The starting design is a 68-residue helical minibinder that lays its first helix across a DUF7684 domain-containing protein from Pseudomonadota.

Target sequence: MPNPAEYLHLRPESPLPPVTAQAPYRAVAVIDAEVSWSWQVELSNWLVRSGCLYMMAWGLNCSSWDDSVDVANIEQFEPANIPEDKFVMTTWHADKPLSEAFWFSKNCASHPVVKLDRIVVIHIAAEAREKELLTAYREA

Starting binder: QSEEELEEQKKIHETKIIKYLTYTALLKLGTPEGKEIAKEIKEKAEKYPDNKEAKELLKFLEEYLKNN

Co-folded model of the target and the binder:
Amino acid sequence: MPNPAEYLHLRPESPLPPVTAQAPYRAVAVIDAEVSWSWQVELSNWLVRSGCLYMMAWGLNCSSWDDSVDVANIEQFEPANIPEDKFVMTTWHADKPLSEAFWFSKNCASHPVVKLDRIVVIHIAAEAREKELLTAYREA
Amino acid sequence: QSEEELEEQKKIHETKIIKYLTYTALLKLGTPEGKEIAKEIKEKAEKYPDNKEAKELLKFLEEYLKNN
Repeated sequence: MPNPAEYLHLRPESPLPPVTAQAPYRAVAVIDAEVSWSWQVELSNWLVRSGCLYMMAWGLNCSSWDDSVDVANIEQFEPANIPEDKFVMTTWHADKPLSEAFWFSKNCASHPVVKLDRIVVIHIAAEAREKELLTAYREA
Repeated sequence: QSEEELEEQKKIHETKIIKYLTYTALLKLGTPEGKEIAKEIKEKAEKYPDNKEAKELLKFLEEYLKNN
């Protein structure tokens, strides 16, 4: 049985949880709402600092989230010198169902040097949809 | 996983490395450290001689280093 996904609901423009050291993880960012650029940058930095090493974006403007996480990763380290075990993989999944992003997260999203045992569904939305998304994740 | 899925992840990883090197160039070459950063990026991009984007980045970096 694969490990169950964790779920984190984040309201646009709201304060982010404290950054604490945690085991590295894969994230599926389900972008279900528009956000300001400044908050998107803040969340992208939070992802990198909190231990995300593979971010898979799906939803509104998902390719821009791929870019903002890349920039956050570069800005954390000396230029051109991101350690291999801190290198954040990113993909974006436009014009595809959410089930494809969840399937990709389970079956394809491996990091070149770090084993990633945790998967977190990061749900960016006005309202939480935990049961629906975790059911969709499990069934994908 | 399958050999096809592993090869796909290797291609994603290579693409991401080149993207990072390109973004680093866009963000940092205009700084006082730009010449040293360009040399570091060039060394890393040279590891991907068959990658089209890496070749374009290398051409840009070689021109930058001649002019700075």

Every structure and outcome described here is a computed prediction, with no laboratory measurement behind it. Binder Q9, I12 and H13 cover a largely nonpolar patch around target M89, F104 and C108. Binder K16 and K19 form salt bridges within the target's acidic cluster of D66, D67 and D70, while binder Y20 lies against target I74 and F87. The second helix reaches the target loop at P79 and A80. Each mutant is made from and compared with the best design so far, called the reference.

## Mutant 1

Together, Q1L, Y20L and T24F give a large predicted loss. Binder Q1 only grazes the target, but Y20 hydrogen-bonds to target N73 and the V88 backbone, and binder T24 rests on target P79. The mutant cannot be placed reliably, leaving the cause unresolved.

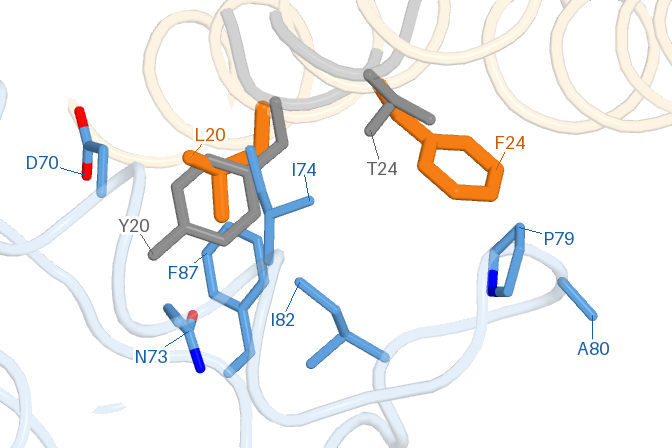
Y20L and T24F near target N73, I74, P79 and F87, with old side chains gray, new ones orange and target residues blue. Throughout, dashed lines are the polar contacts of just the one model drawn; the description keeps to bonds found in a majority of the models.

## Mutant 2

Q9H, I12M and Y20V are predicted to strengthen binding greatly, and this mutant becomes the reference. Binder H9 and M12 still touch target C108 and F104, respectively, and valine retains target I74 and F87. Positions 9 and 20 both lose hydrogen bonds, so the contacts do not readily explain the gain.

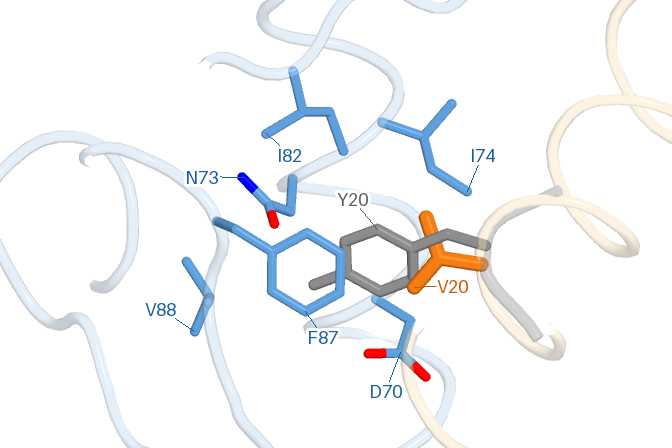
Y20V among target D70, N73, I74 and F87.

## Mutant 3

Predicted affinity decreases sharply with K16F, I17W and V20M. No dependable binding mode emerges. Phenylalanine cannot replace the salt bridges to target D66 and D70, and the larger side chains may also crowd target F87.

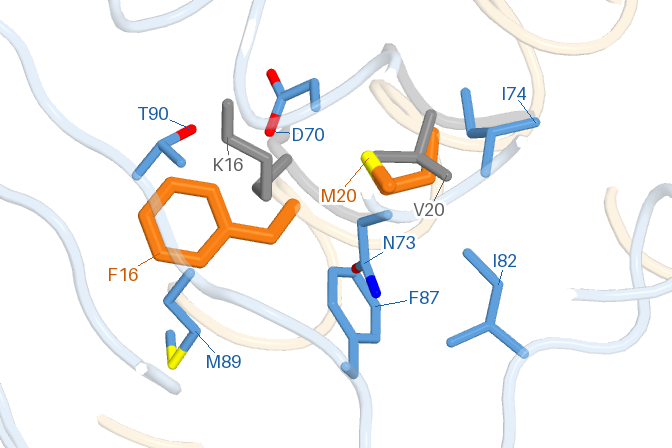
K16F and V20M beside target D70, I74 and F87.

## Mutant 4

The combination K28L, E40D and K44T is predicted to be very damaging. In the reference, binder K28 and E40 only brush the target, whereas K44 hydrogen-bonds to target N81 and the A80 backbone. Threonine may be too short to do so, though the mutant's placement is uncertain.

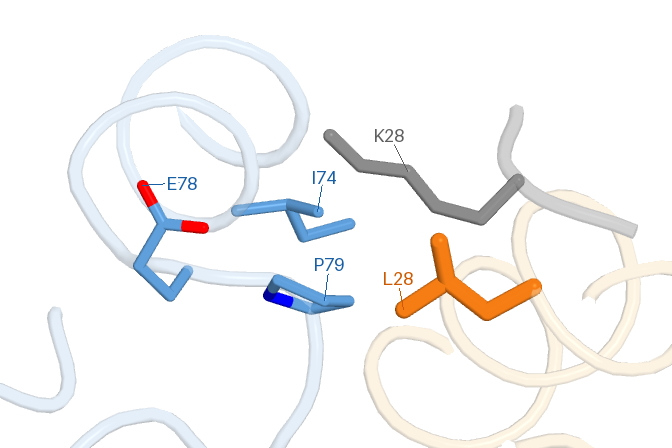
K28L near target I74, E78 and P79.

## Mutant 5

V20D alone brings a large predicted loss. Aspartate still meets target I74 and F87 but puts a negative charge beside target D70, and binder K16 loses its bonds to target D66 and T90. Repulsion and the cost of burying a charge are likely causes.

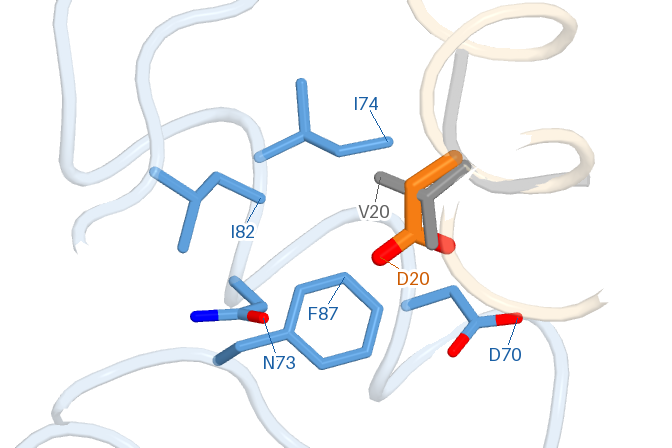
V20D with target D70, I74 and F87.

## Mutant 6

L27M is predicted to be harmless but brings no clear benefit, so the reference stands. Methionine keeps leucine's contacts with target V71 and I74 and extends to E75, an addition that apparently counts for little.

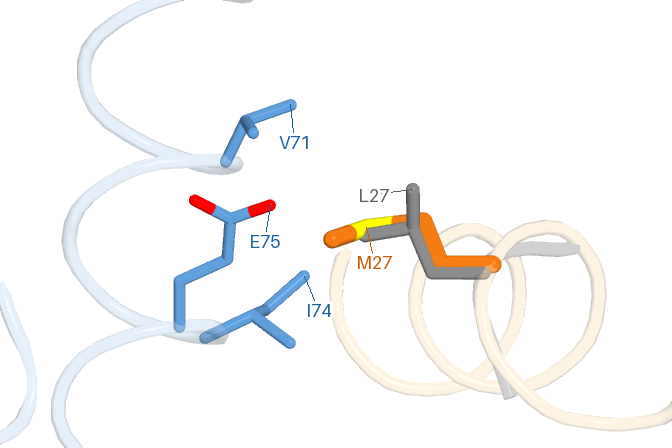
L27M against target V71, I74 and E75.

## Mutant 7

With Y23I, predicted affinity increases, and the mutation is carried forward. Tyrosine's hydrogen bond to target D67 gives way to packing against target D70 and I74. A compact hydrophobic side chain seems to suit this face of the target helix better than a ring with a polar tip.

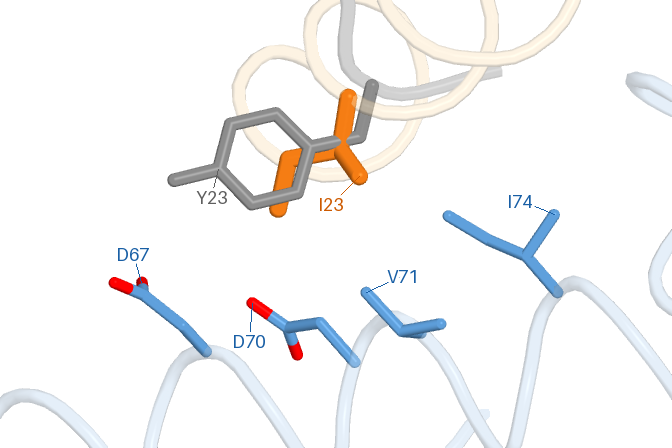
Y23I beside target D67, D70, V71 and I74.

## Mutant 8

H13F is predicted to weaken binding. Phenylalanine preserves histidine's contacts with target M89 and P112 and adds F87, so lost packing is not the explanation. The site may prefer a smaller or more polar ring.

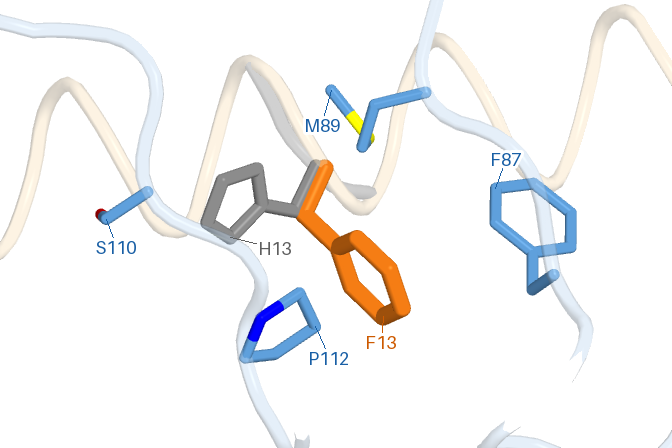
H13F among target F87, M89 and P112.

## Mutant 9

I17V, L27M and A54G are jointly predicted to be very harmful. The complex is too uncertain to interpret. Valine shortens a side chain resting on target F87, and glycine may destabilize the binder's third helix, away from the interface. L27M, harmless earlier, is a less likely cause.

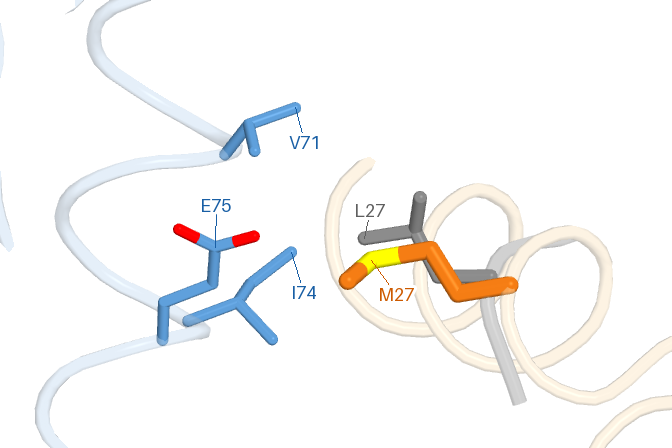
L27M near target V71, I74 and E75.

## Mutant 10

Restoring tyrosine through V20Y causes a large predicted loss. Valine nestles against target D70, I74 and F87, whereas the mutant finds no convincing position. Although the starting design accommodates tyrosine, this reversal suggests that the smaller residue contributes to the gain in mutant 2.

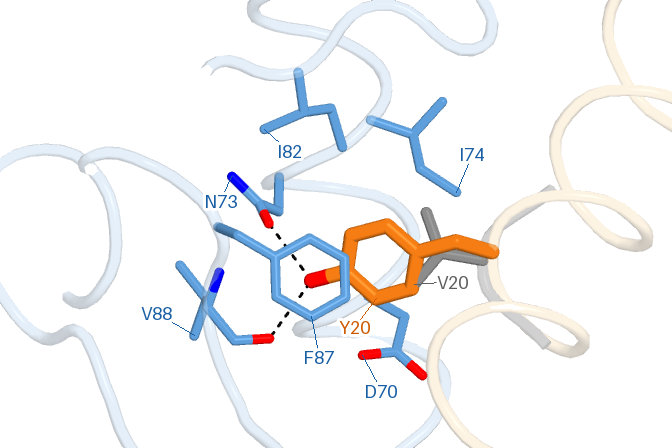
V20Y among target D70, N73, I74 and F87.

## Mutant 11

K16Q, K19L and E40K are predicted to weaken binding severely. The salt bridges to the target's acidic cluster vanish and the binder sits differently: its Q16 meets target N81 and I82, its L19 has no stable partner, and its K40 reaches target T91, H93 and F104. The original lysines probably help set the orientation.

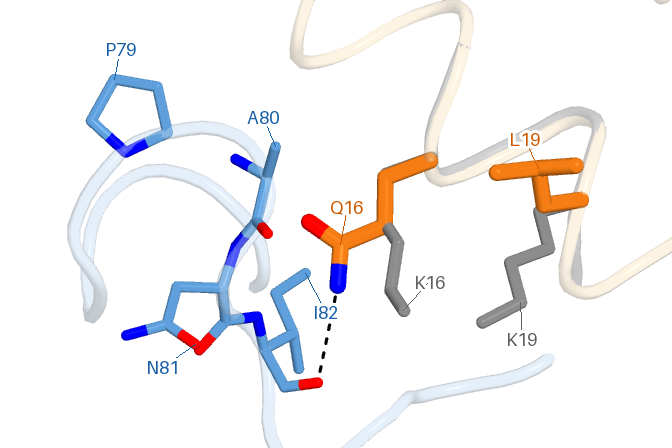
K16Q and K19L near target P79 to I82, with the old binder superimposed on the new pose.

## Mutant 12

A large predicted loss follows K16Y, K19F and V20Y. Aromatic rings replace both lysines that pair with the target aspartates, and no reliable complex results. Since V20Y is so damaging alone, the lysines' share cannot be separated.

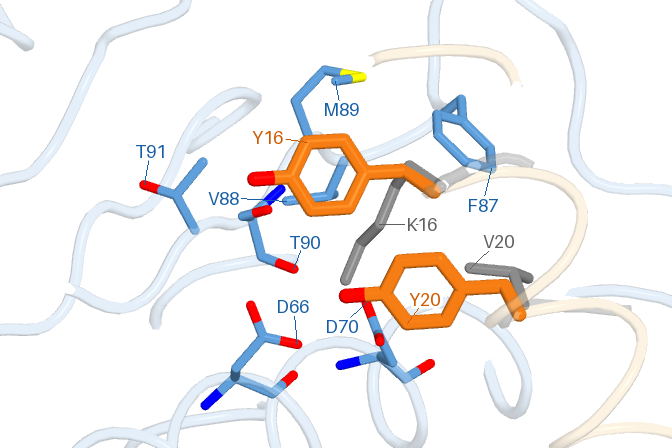
K16Y and V20Y near target D66, D70 and F87, with the mutant superimposed on the earlier pose.

## Mutant 13

L27M, K28Y and E40K are predicted to be advantageous, and all three enter the reference. Methionine turns glancing contacts with target V71, I74 and E75 into packing. Tyrosine gives up the salt bridge to target E75 but stays on P79, while binder K40 settles against target A80 and N81. Closer coverage of this loop may underlie the gain.

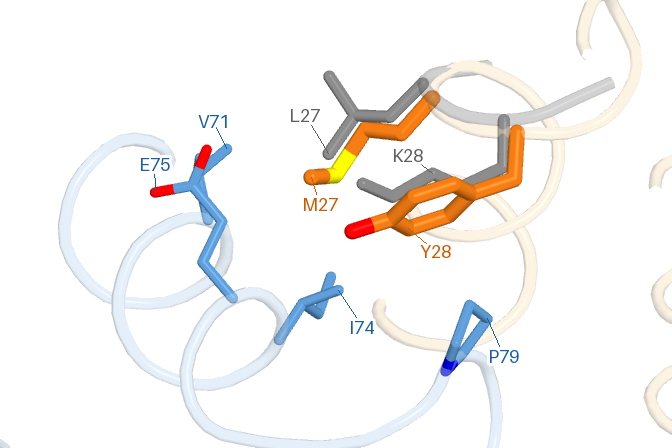
L27M and K28Y with target V71, I74, E75 and P79.

## Mutant 14

The reversion M27L leaves predicted affinity about the same, and the reference keeps methionine. Leucine holds target I74 but loses V71 and E75. The preceding gain therefore probably comes from K28Y, E40K or both.

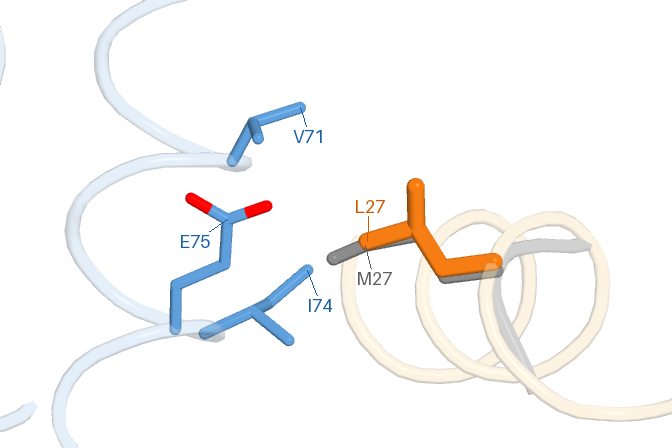
M27L beside target V71, I74 and E75.

## Mutant 15

Predicted affinity decreases with K16L, I17K and K40E. Leucine retains target F87 and M89 but forfeits the bonds to target D66, D70 and T90. Binder K17 touches target F87 without replacing those bonds, and binder E40 trades loop packing for a hydrogen bond to target N81. The missing salt bridges are a plausible cause, though not isolated.

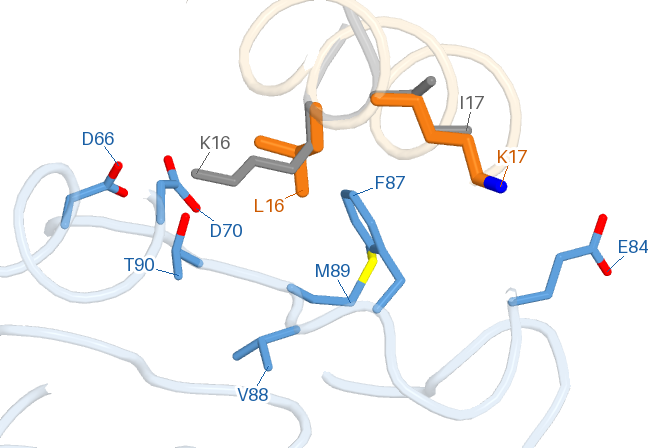
K16L and I17K near target D66, D70, F87 and M89.

## Mutant 16

T24I is predicted to be harmful. Isoleucine adds target I74 to the existing contacts with P79 and A80, but binder K40 loses touch with target A80. Extra bulk may disturb the fit against the loop.

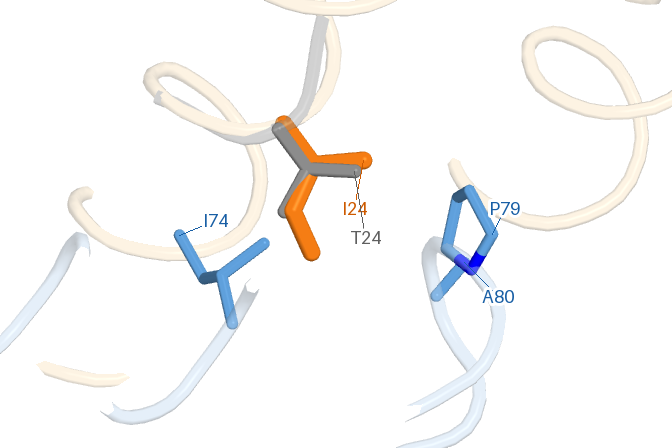
T24I among target I74, P79 and A80.

## Mutant 17

K16H, Y28I and K44R produce a steep predicted loss. Histidine hydrogen-bonds to target D70 and T90 but forms no salt bridges, and isoleucine loses target P79. Arginine keeps target A80 and adds a hydrogen bond to N81, apparently without compensating.

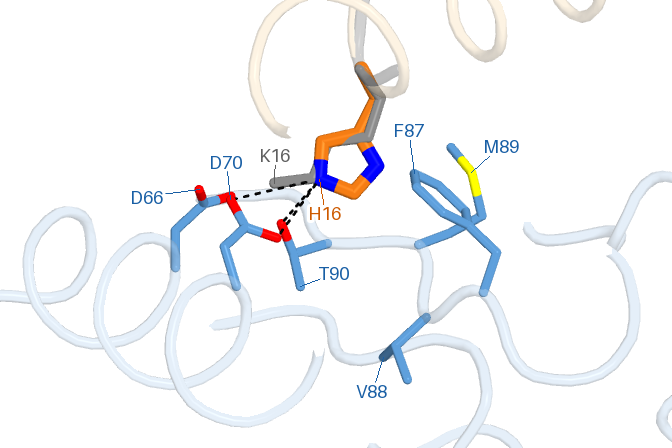
K16H with target D66, D70, F87 and T90.

## Mutant 18

I17T is predicted to be tolerated, with no clear change, and is not retained. Threonine only skims target F87, suggesting that isoleucine's packing there contributes little.

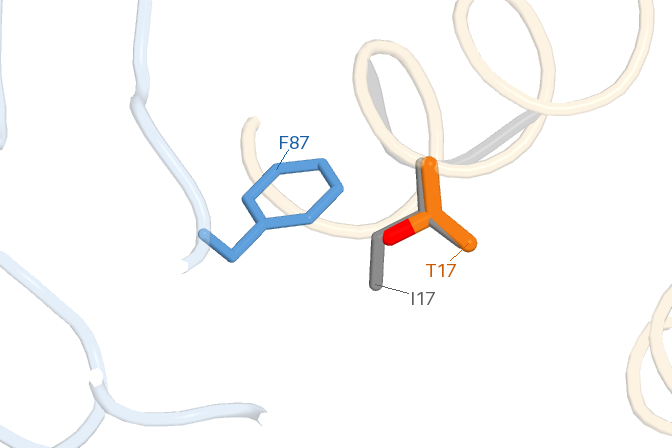
I17T beside target F87.

## The resulting design

The best design is mutant 13, a large predicted gain over the start. It carries Q9H, I12M, Y20V, Y23I, L27M, K28Y and E40K, and its interface is modelled with confidence.

Final sequence: QSEEELEEHKKMHETKIIKVLTITALMYLGTPEGKEIAKKIKEKAEKYPDNKEAKELLKFLEEYLKNN

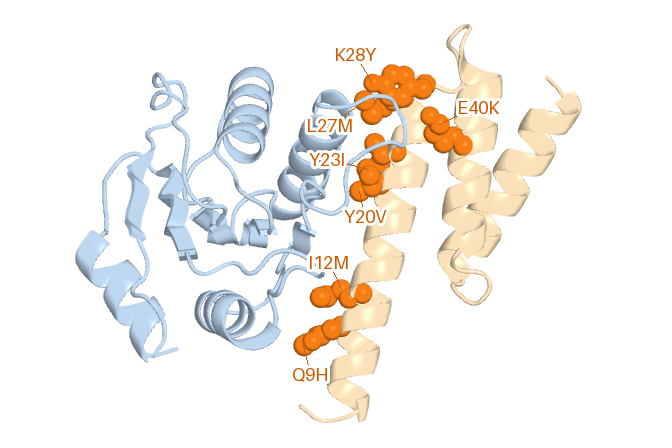
The final complex, with the target pale blue, the binder pale orange and side chains that differ from the start as orange spheres.

The predictions favor a helix that combines positive charge with compact hydrophobic packing. Binder K16 and K19 pair with target D66, D67 and D70, and every mutant replacing them fares worse, although always alongside other mutations. Next to them, small branched side chains, binder V20 and I23, outperform tyrosine around target I74. Binder H13 is preferred to phenylalanine near target M89, while binder T24, Y28, K40 and K44 together cover the target loop from P79 to N81.

Binder position 17 accepts isoleucine or threonine, and position 27 leucine or methionine. The predictions argue against aspartate or tyrosine at 20, added bulk at 24 and removal of the central lysines, and they show that extra contacts alone need not improve a design.